The target is a DAC domain-containing protein from Pseudomonas.

Target sequence: MTCKISDFPLTLLKLTNANKKKQFTGLGIVFYNDLQSLPITALGSTATPKPELPISRIDTIACTLALLSDLQSPWHDGFHLININSQTLTHISQFLAPPLDHLPDDKSTRPSGARLMTAMLSSMVSGINCIGVLNTSGEIIIYKNGKASKEAALPYE

Starting nanobody, numbered sequentially along its chain: EVKLVESGGGLVQPGGSLRLSCAASGSIVDFVLMGWYRQTPGKQRDLVADILSNGRTSYGDSVKGRFTISRDNTKNTVYLQMNSLKPEDTAVYYCYGVDSNAPDYWGQGTQVTVSS

Predicted starting complex, target first:
Amino acid sequence: MTCKISDFPLTLLKLTNANKKKQFTGLGIVFYNDLQSLPITALGSTATPKPELPISRIDTIACTLALLSDLQSPWHDGFHLININSQTLTHISQFLAPPLDHLPDDKSTRPSGARLMTAMLSSMVSGINCIGVLNTSGEIIIYKNGKASKEAALPYE
Amino acid sequence: EVKLVESGGGLVQPGGSLRLSCAASGSIVDFVLMGWYRQTPGKQRDLVADILSNGRTSYGDSVKGRFTISRDNTKNTVYLQMNSLKPEDTAVYYCYGVDSNAPDYWGQGTQVTVSS
């Protein structure tokens, strides 16, 4: 009997962490099933051109995401979007409008930053499978249905 | 179809060593990442180690310094040398491989038991 323990979001974030550069600012990724229902819009950009989308190779996605999230990149803000079913990067640098109607009553249980708060709340949106956050220290947090799991991503040597 | 086949599990005394192997059979696949997870009954899986196609390695905290992962890209084979084994290393060890264009590949698992 084969036990399948596949986890594309975690694997992608680990590979992205392996490719990060000195001025990596962290990133957030929306892994979606249904694009039409998502509360998103593009952020403005001061530079051109965008990377050519969609991107379907996991190693190319990881390298691209690491480059987009460097402080010098005009696309380091917002959330990047991956179609979980096709495993493709389809959008970059999106403003994600989190629903506020599920905020915890106890403010001490809320994430301390805007990226993490947005990720937690938006992970409850219909059409979103999960949201992954990779911070500057290499910590990975996956939010699914408002619940977090943490994975320490040790550096590749 | 590509299959991952583990070997090298078994029973060993504390302080002993084992070497796990995992080979891909079937079509040629260029794995960007190969590695090992382990699971004990009733617990969440642990990442043990993985290795990129360029030879860079990553280890879980509980095995760093005792385990060594390596790969042979010409054979699409990954190895895990496990030294200084402890009872808490007892688990089913699963090989996995990540291809750029396909879902992850997983082996059936091999039992490692560390007991006197």

Every structure and binding outcome here comes from computation, and none has been measured.

Trial 1. Would L52I, S58D and S100T together tighten or loosen the binder's grip on the target?

Result: Loosen it greatly, the prediction says. In the starting binder, Leu52 and Ser58 of CDR2 rest against target Tyr156, while Ser100 of CDR3 hydrogen-bonds to target Arg57 and Asp59. The variant cannot be placed reliably, and no single mutation can be blamed. The starting design is kept.

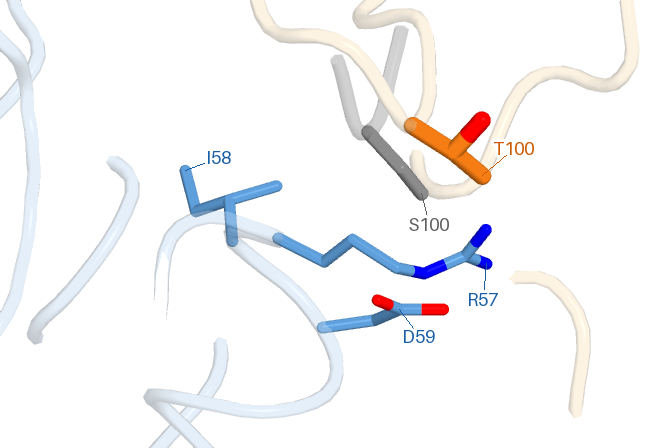
Close-up of S100T, with the old side chain gray, the new one orange, and target Arg57, Ile58 and Asp59 blue. The close-ups each come from a single predicted structure, whose polar contacts are dashed; the description keeps to bonds found in a majority of the models.

Trial 2. True or false: D104E makes the nanobody a weaker binder.

Result: False; its predicted binding barely shifts. Binder Asp104 in CDR3 only grazes the target. The longer glutamate hydrogen-bonds to target Thr11 but presses against the like-charged Asp7, and binder Ser100 loses its hydrogen bond to target Asp59. Gains and costs may cancel, and the mutation is not kept.

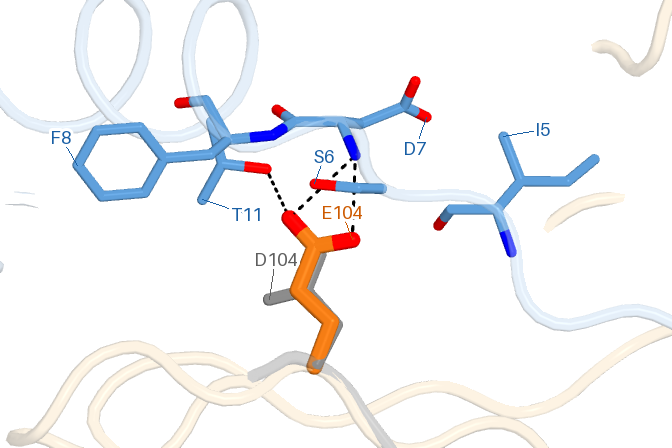
D104E beside target Ser6, Asp7 and Thr11.

Trial 3. Will L52Q let the binder engage the target more strongly?

Result: No, far less strongly in the model. Binder Leu52 lies against the ring of target Tyr156, and with glutamine there, no dependable binding arrangement emerges. This single change suggests that a polar amide is a poor substitute for leucine's nonpolar surface and shape.

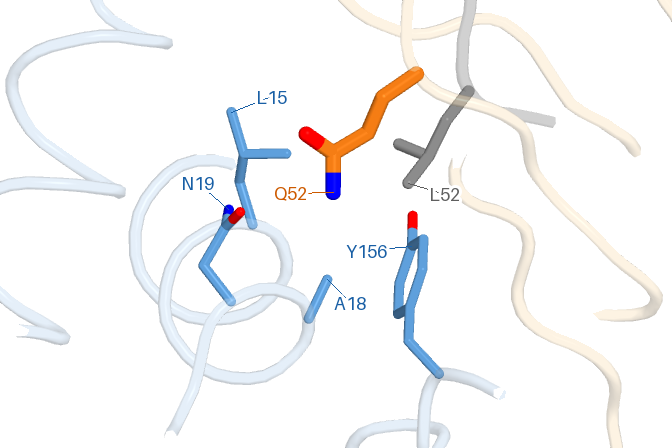
L52Q among target Leu15, Ala18, Asn19 and Tyr156.

Trial 4. Would R56H, T57S and D104E tighten or loosen the grip?

Result: Loosen it, as modelled. Binder Arg56 originally hydrogen-bonds to the backbone of target Ala18 and Tyr156, and binder Thr57 pairs backbones with target Glu157. The variant's placement is uncertain. Since D104E alone changes little, suspicion falls on the CDR2 mutations.

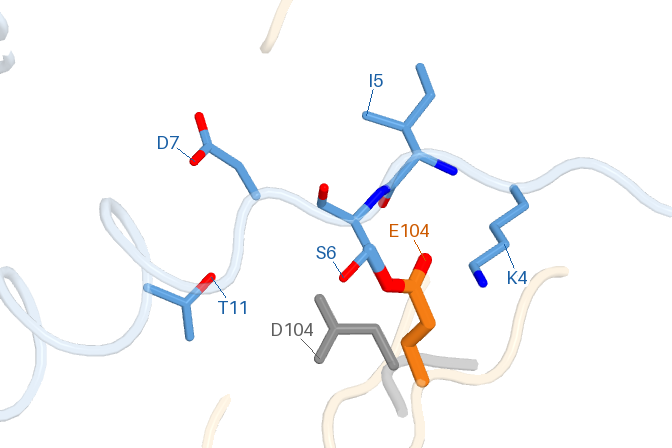
D104E with target residues Lys4 through Asp7 and Thr11.

Trial 5. True or false: D50E with N101Q weakens binding.

Result: True, predicted binding becomes much weaker. Binder Asp50 in CDR2 forms a salt bridge with target Lys14 and a hydrogen bond with Tyr156, whereas binder Asn101 only brushes target Arg57. Glutamate keeps the charge but may reach too far, although two mutations and an unsettled pose leave this unproven.

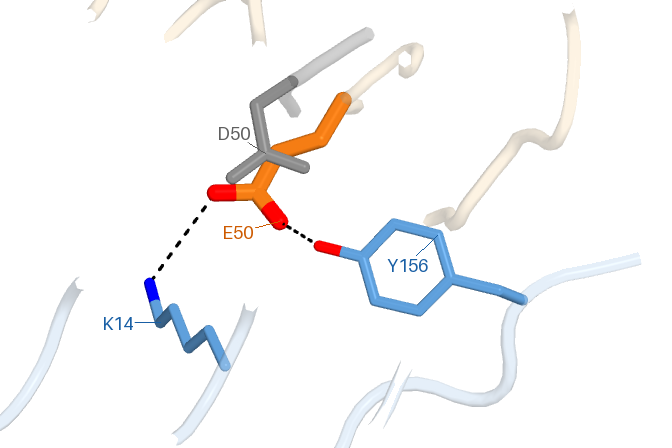
D50E next to target Lys14 and Tyr156.

Trial 6. Will L52F, S100Y and D104H let the binder engage more strongly?

Result: No, it is expected to engage far less strongly. Rings replace the binder's leucine against target Tyr156, its serine against Arg57 and its aspartate near Asp7. Crowding is plausible, but the model offers no trustworthy complex in which to check.

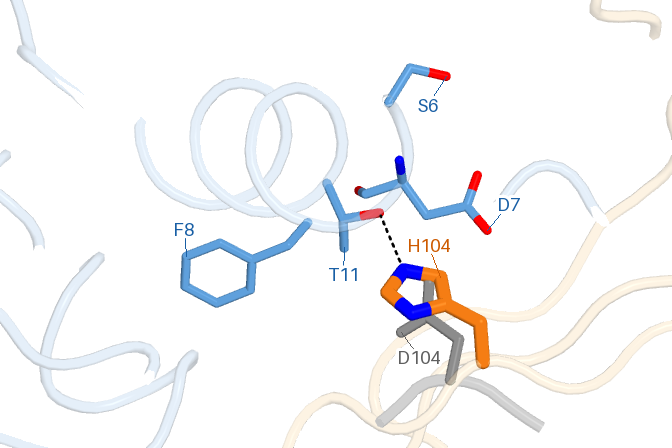
D104H near target Ser6, Asp7, Phe8 and Thr11.

Trial 7. Would L52F with S100Q tighten or loosen the grip?

Result: Loosen the predicted grip sharply. Binder Leu52 and Ser100 normally meet target Tyr156 and Arg57, respectively, but their replacements cannot be located with confidence. Every variant lacking Leu52 has fared badly, hinting that its shape matters as well as its hydrophobicity.

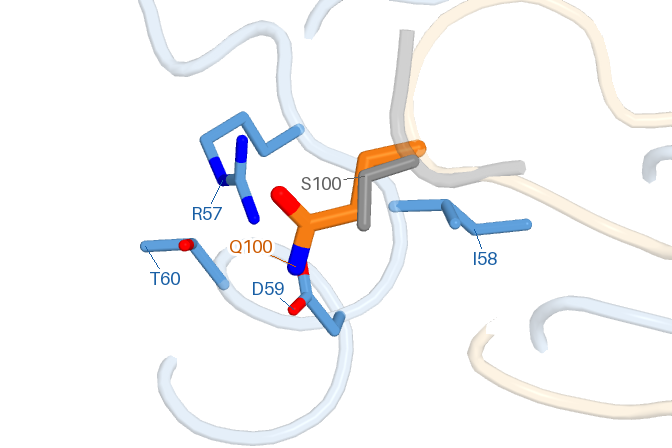
S100Q laid onto the earlier design's pose, near target Arg57, Ile58 and Asp59.

Trial 8. True or false: T57I with N101M makes a weaker binder.

Result: True, computed binding is weaker. Binder Thr57 holds target Glu157 through its backbone, which isoleucine could also do, and binder Asn101 hardly meets the target. These contacts do not explain the decline, and the new pose is unreliable. The starting nanobody remains the best design so far.

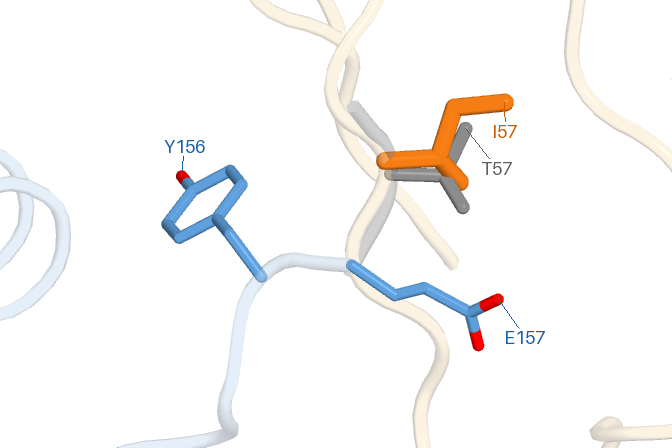
T57I alongside target Tyr156 and Glu157.

Trial 9. Will S58R, S100V and P103Y let the binder engage more strongly?

Result: Yes, more strongly, by prediction. In CDR3, Pro103 has no lasting contact, but Tyr103 lies against target Thr2, Cys3 and Lys4. Binder Val100 gives up serine's side-chain hydrogen bonds, packing against target Arg57 and Asp59 while keeping the backbone bond to Ile58. Binder Arg58 hydrogen-bonds to target Tyr156 instead of Leu154, though it sits near the positive Lys14.

The pose shifts too: binder Asp30 gains a salt bridge to target Arg57, and binder Asp50 loses its bridge to target Lys14. Broader packing may explain the gain, but no mutation can be credited alone. All three are carried forward.

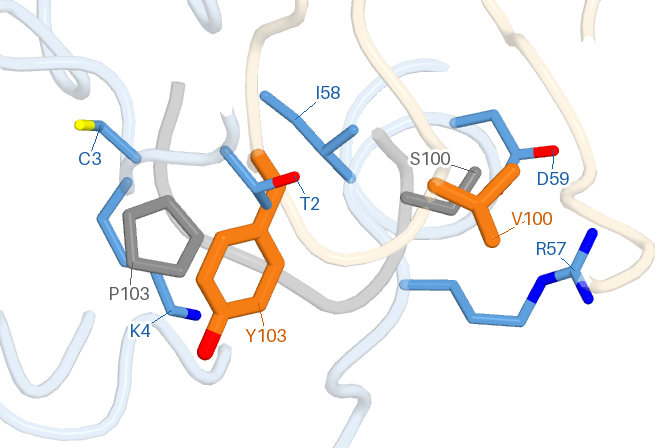
S100V and P103Y with target Thr2 through Lys4 and Arg57 through Asp59.

Trial 10. Would T57A tighten or loosen the grip of the best design so far?

Result: Loosen it, according to the model. Binder Ala57 keeps the backbone bond to target Glu157, while binder Tyr103 loses touch with target Thr2. Threonine may help shape this stretch of CDR2, but the local contacts show no cause. Thr57 stays.

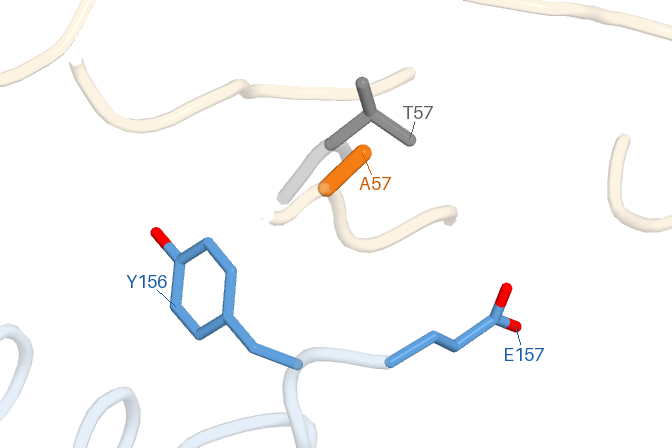
T57A beside target Tyr156 and Glu157.

Trial 11. True or false: D50K, Y103K and D104L together weaken binding.

Result: True, modelled binding is far weaker. Beforehand, binder Asp50 hydrogen-bonds to target Tyr156, and binder Tyr103 and Asp104 line the target's N-terminal stretch. Afterward, no convincing pose is found. The new lysines might be repelled by target Lys14 and Lys4, but the three effects cannot be separated.

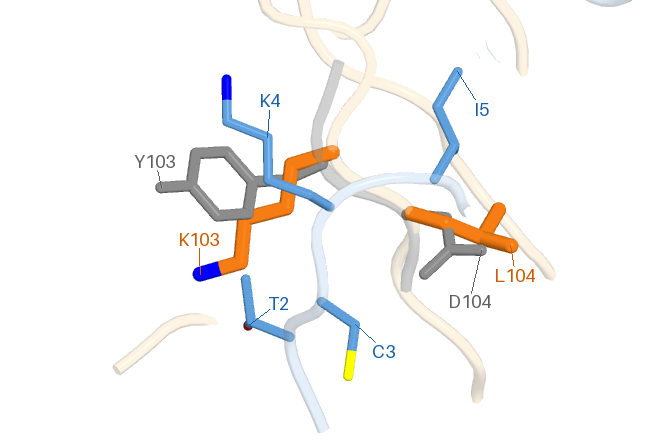
D104L and Y103K laid onto the earlier design's pose, beside target Thr2 through Ile5.

Trial 12. Will V98I let the binder engage more strongly?

Result: Yes, stronger binding is predicted. At this CDR3 position, valine and isoleucine both touch target Ile5, and no new partner appears. Isoleucine keeps valine's branching and adds one carbon, so it may fill the nonpolar space more snugly. V98I joins the best design so far.

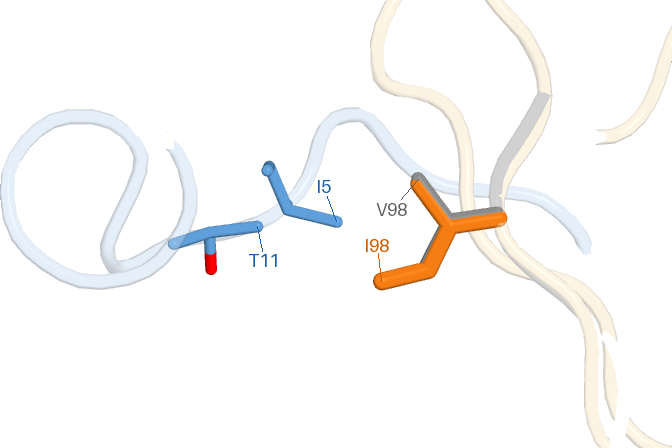
V98I with target Ile5 and Thr11.

Trial 13. Would L52K, N54Y and Y103E tighten or loosen the grip?

Result: Loosen it severely, as computed. The mutations put charges where binder Leu52 meets target Leu15 and Tyr156 and where binder Tyr103 covers target Thr2 through Lys4. They also enlarge binder Asn54, which skims target Ala18 and Asn19. Burying charge may be costly, though the variant's position is too uncertain to confirm it.

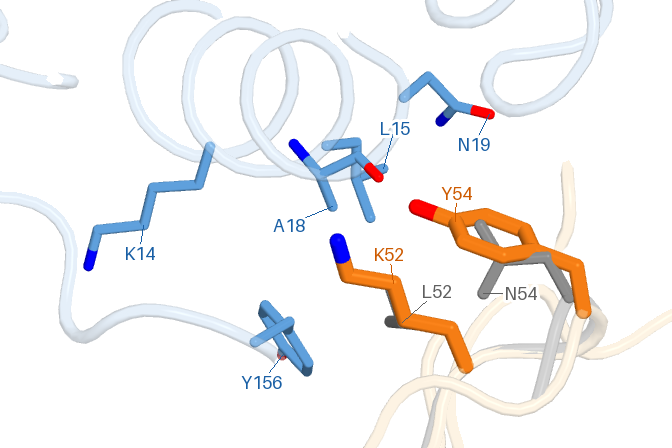
L52K and N54Y laid onto the earlier design's pose, near target Leu15, Ala18, Asn19 and Tyr156.

Trial 14. True or false: L33F, I98L and D99G make a weaker binder.

Result: True, much weaker in the prediction. Binder Phe33 in CDR1 reaches target Leu15 as binder Leu52 loses it. In CDR3, Leu98 still touches target Ile5 and Gly99, like aspartate, only grazes target Ile58, but binder Asn101 loses its backbone hydrogen bond to target Lys4. These modest changes do not readily explain so large a drop.

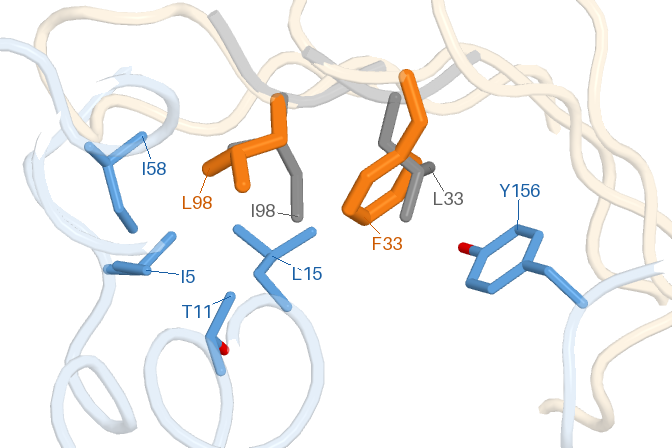
I98L and L33F among target Ile5, Leu15, Ile58 and Tyr156.

Trial 15. Will D99G alone let the binder engage more strongly?

Result: No, far less strongly, the model indicates. Binder position 99 scarcely contacts the target either way, yet its neighbor Ile98 comes away from target Ile5. Aspartate may brace CDR3 in a way flexible glycine cannot. This mutation could account for much of the previous trial's loss.

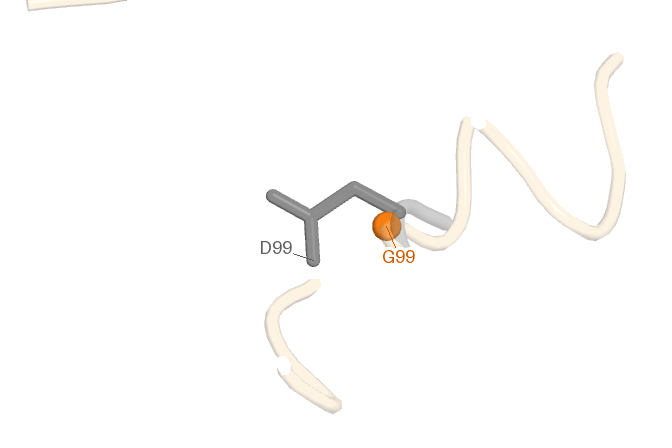
D99G, with no target residue close enough to be drawn.

Trial 16. Would D99E tighten or loosen the grip?

Result: Loosen the predicted grip, though less than glycine does. Binder Glu99 remains at the fringe of target Ile58, while the bond from binder Asn101 to target Lys4 disappears. Charge alone seems insufficient, and aspartate's shorter reach may suit the loop. Asp99 is retained.

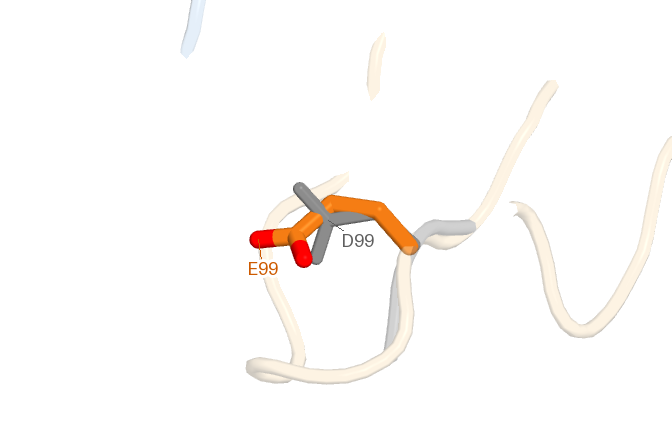
D99E, with no target residue within drawing distance.

Trial 17. True or false: T57I with Y105T weakens binding.

Result: True, expected binding falls steeply. Binder Ile57 preserves the backbone bond to target Glu157, but the small Thr105 in CDR3 loses tyrosine's contact with target Thr2. Binder Val100 and Asn101 also lose contacts. Both mutations may contribute, since every earlier replacement of Thr57 also accompanies a decline.

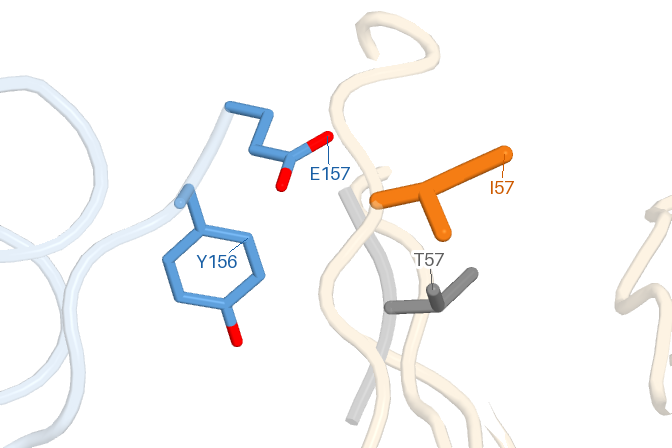
T57I next to target Tyr156 and Glu157.

Trial 18. Will R58Y with A102K let the binder engage more strongly?

Result: Yes, more strongly in the model. Binder Tyr58 lies along target Leu154, Pro155 and Tyr156, giving up arginine's hydrogen bond but removing a positive charge near target Lys14. In CDR3, Lys102 keeps alanine's contacts with target Ile5 and Phe8, extends to Ile58 and Gln87, and hydrogen-bonds to the target backbone at Ser56 and Gln87. Its long carbon chain and amine tip appear well matched to this mixed surface. Either mutation could supply the gain, and both are kept.

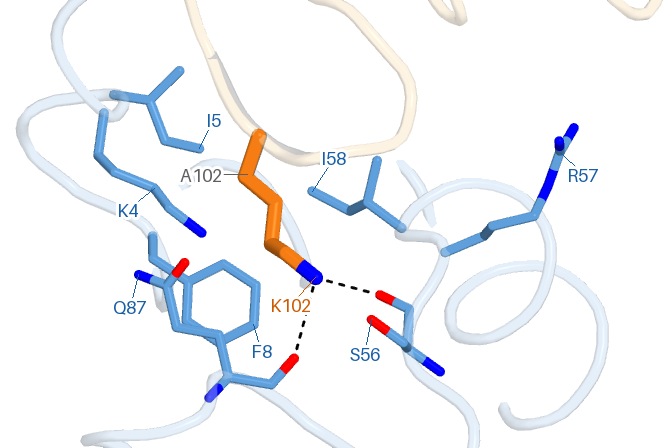
A102K among target Ile5, Phe8, Ser56, Ile58 and Gln87.

The best design overall carries S58Y, V98I, S100V, A102K and P103Y. It is predicted to bind far better than the start, with a confidently modelled interface.

Final sequence: EVKLVESGGGLVQPGGSLRLSCAASGSIVDFVLMGWYRQTPGKQRDLVADILSNGRTYYGDSVKGRFTISRDNTKNTVYLQMNSLKPEDTAVYYCYGIDVNKYDYWGQGTQVTVSS

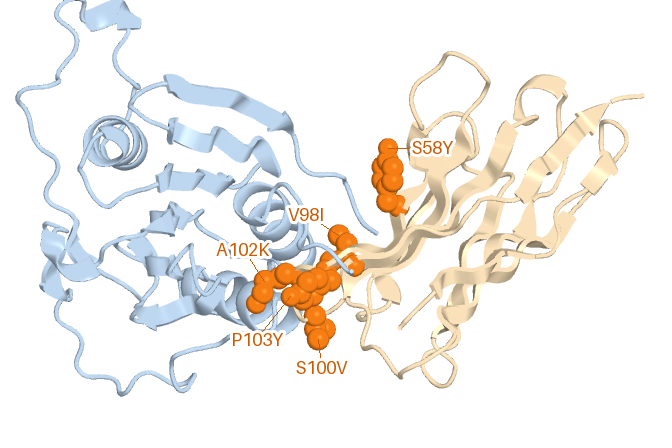
The final complex, with the target pale blue, the binder pale orange and side chains that differ from the start as orange spheres.

The predictions favor a binder that holds two areas of this target. Around target Tyr156 and Glu157, they favor a CDR2 with short, acidic Asp50, nonpolar Leu52, hydrogen-bonding Arg56, Thr57 and aromatic Tyr58, backed by a salt bridge from framework Lys64.

Along the target's N-terminal stretch and its Arg57 to Asp59 patch, they favor a CDR3 that combines backbone hydrogen bonds with broad packing: branched, nonpolar Ile98 and Val100, long Lys102, and aromatic Tyr103 and Tyr105. CDR1 adds a salt bridge through Asp30 and packing through Val32. Of the retained mutations, only V98I shows its benefit in isolation.

The predictions disfavor glutamine at binder position 52, alanine at 57, and glycine or glutamate at 99, even though that position hardly meets the target. Less directly, the combined mutations argue against other replacements of binder Leu52, longer side chains at 50, charges at 103 and removing the ring at 105.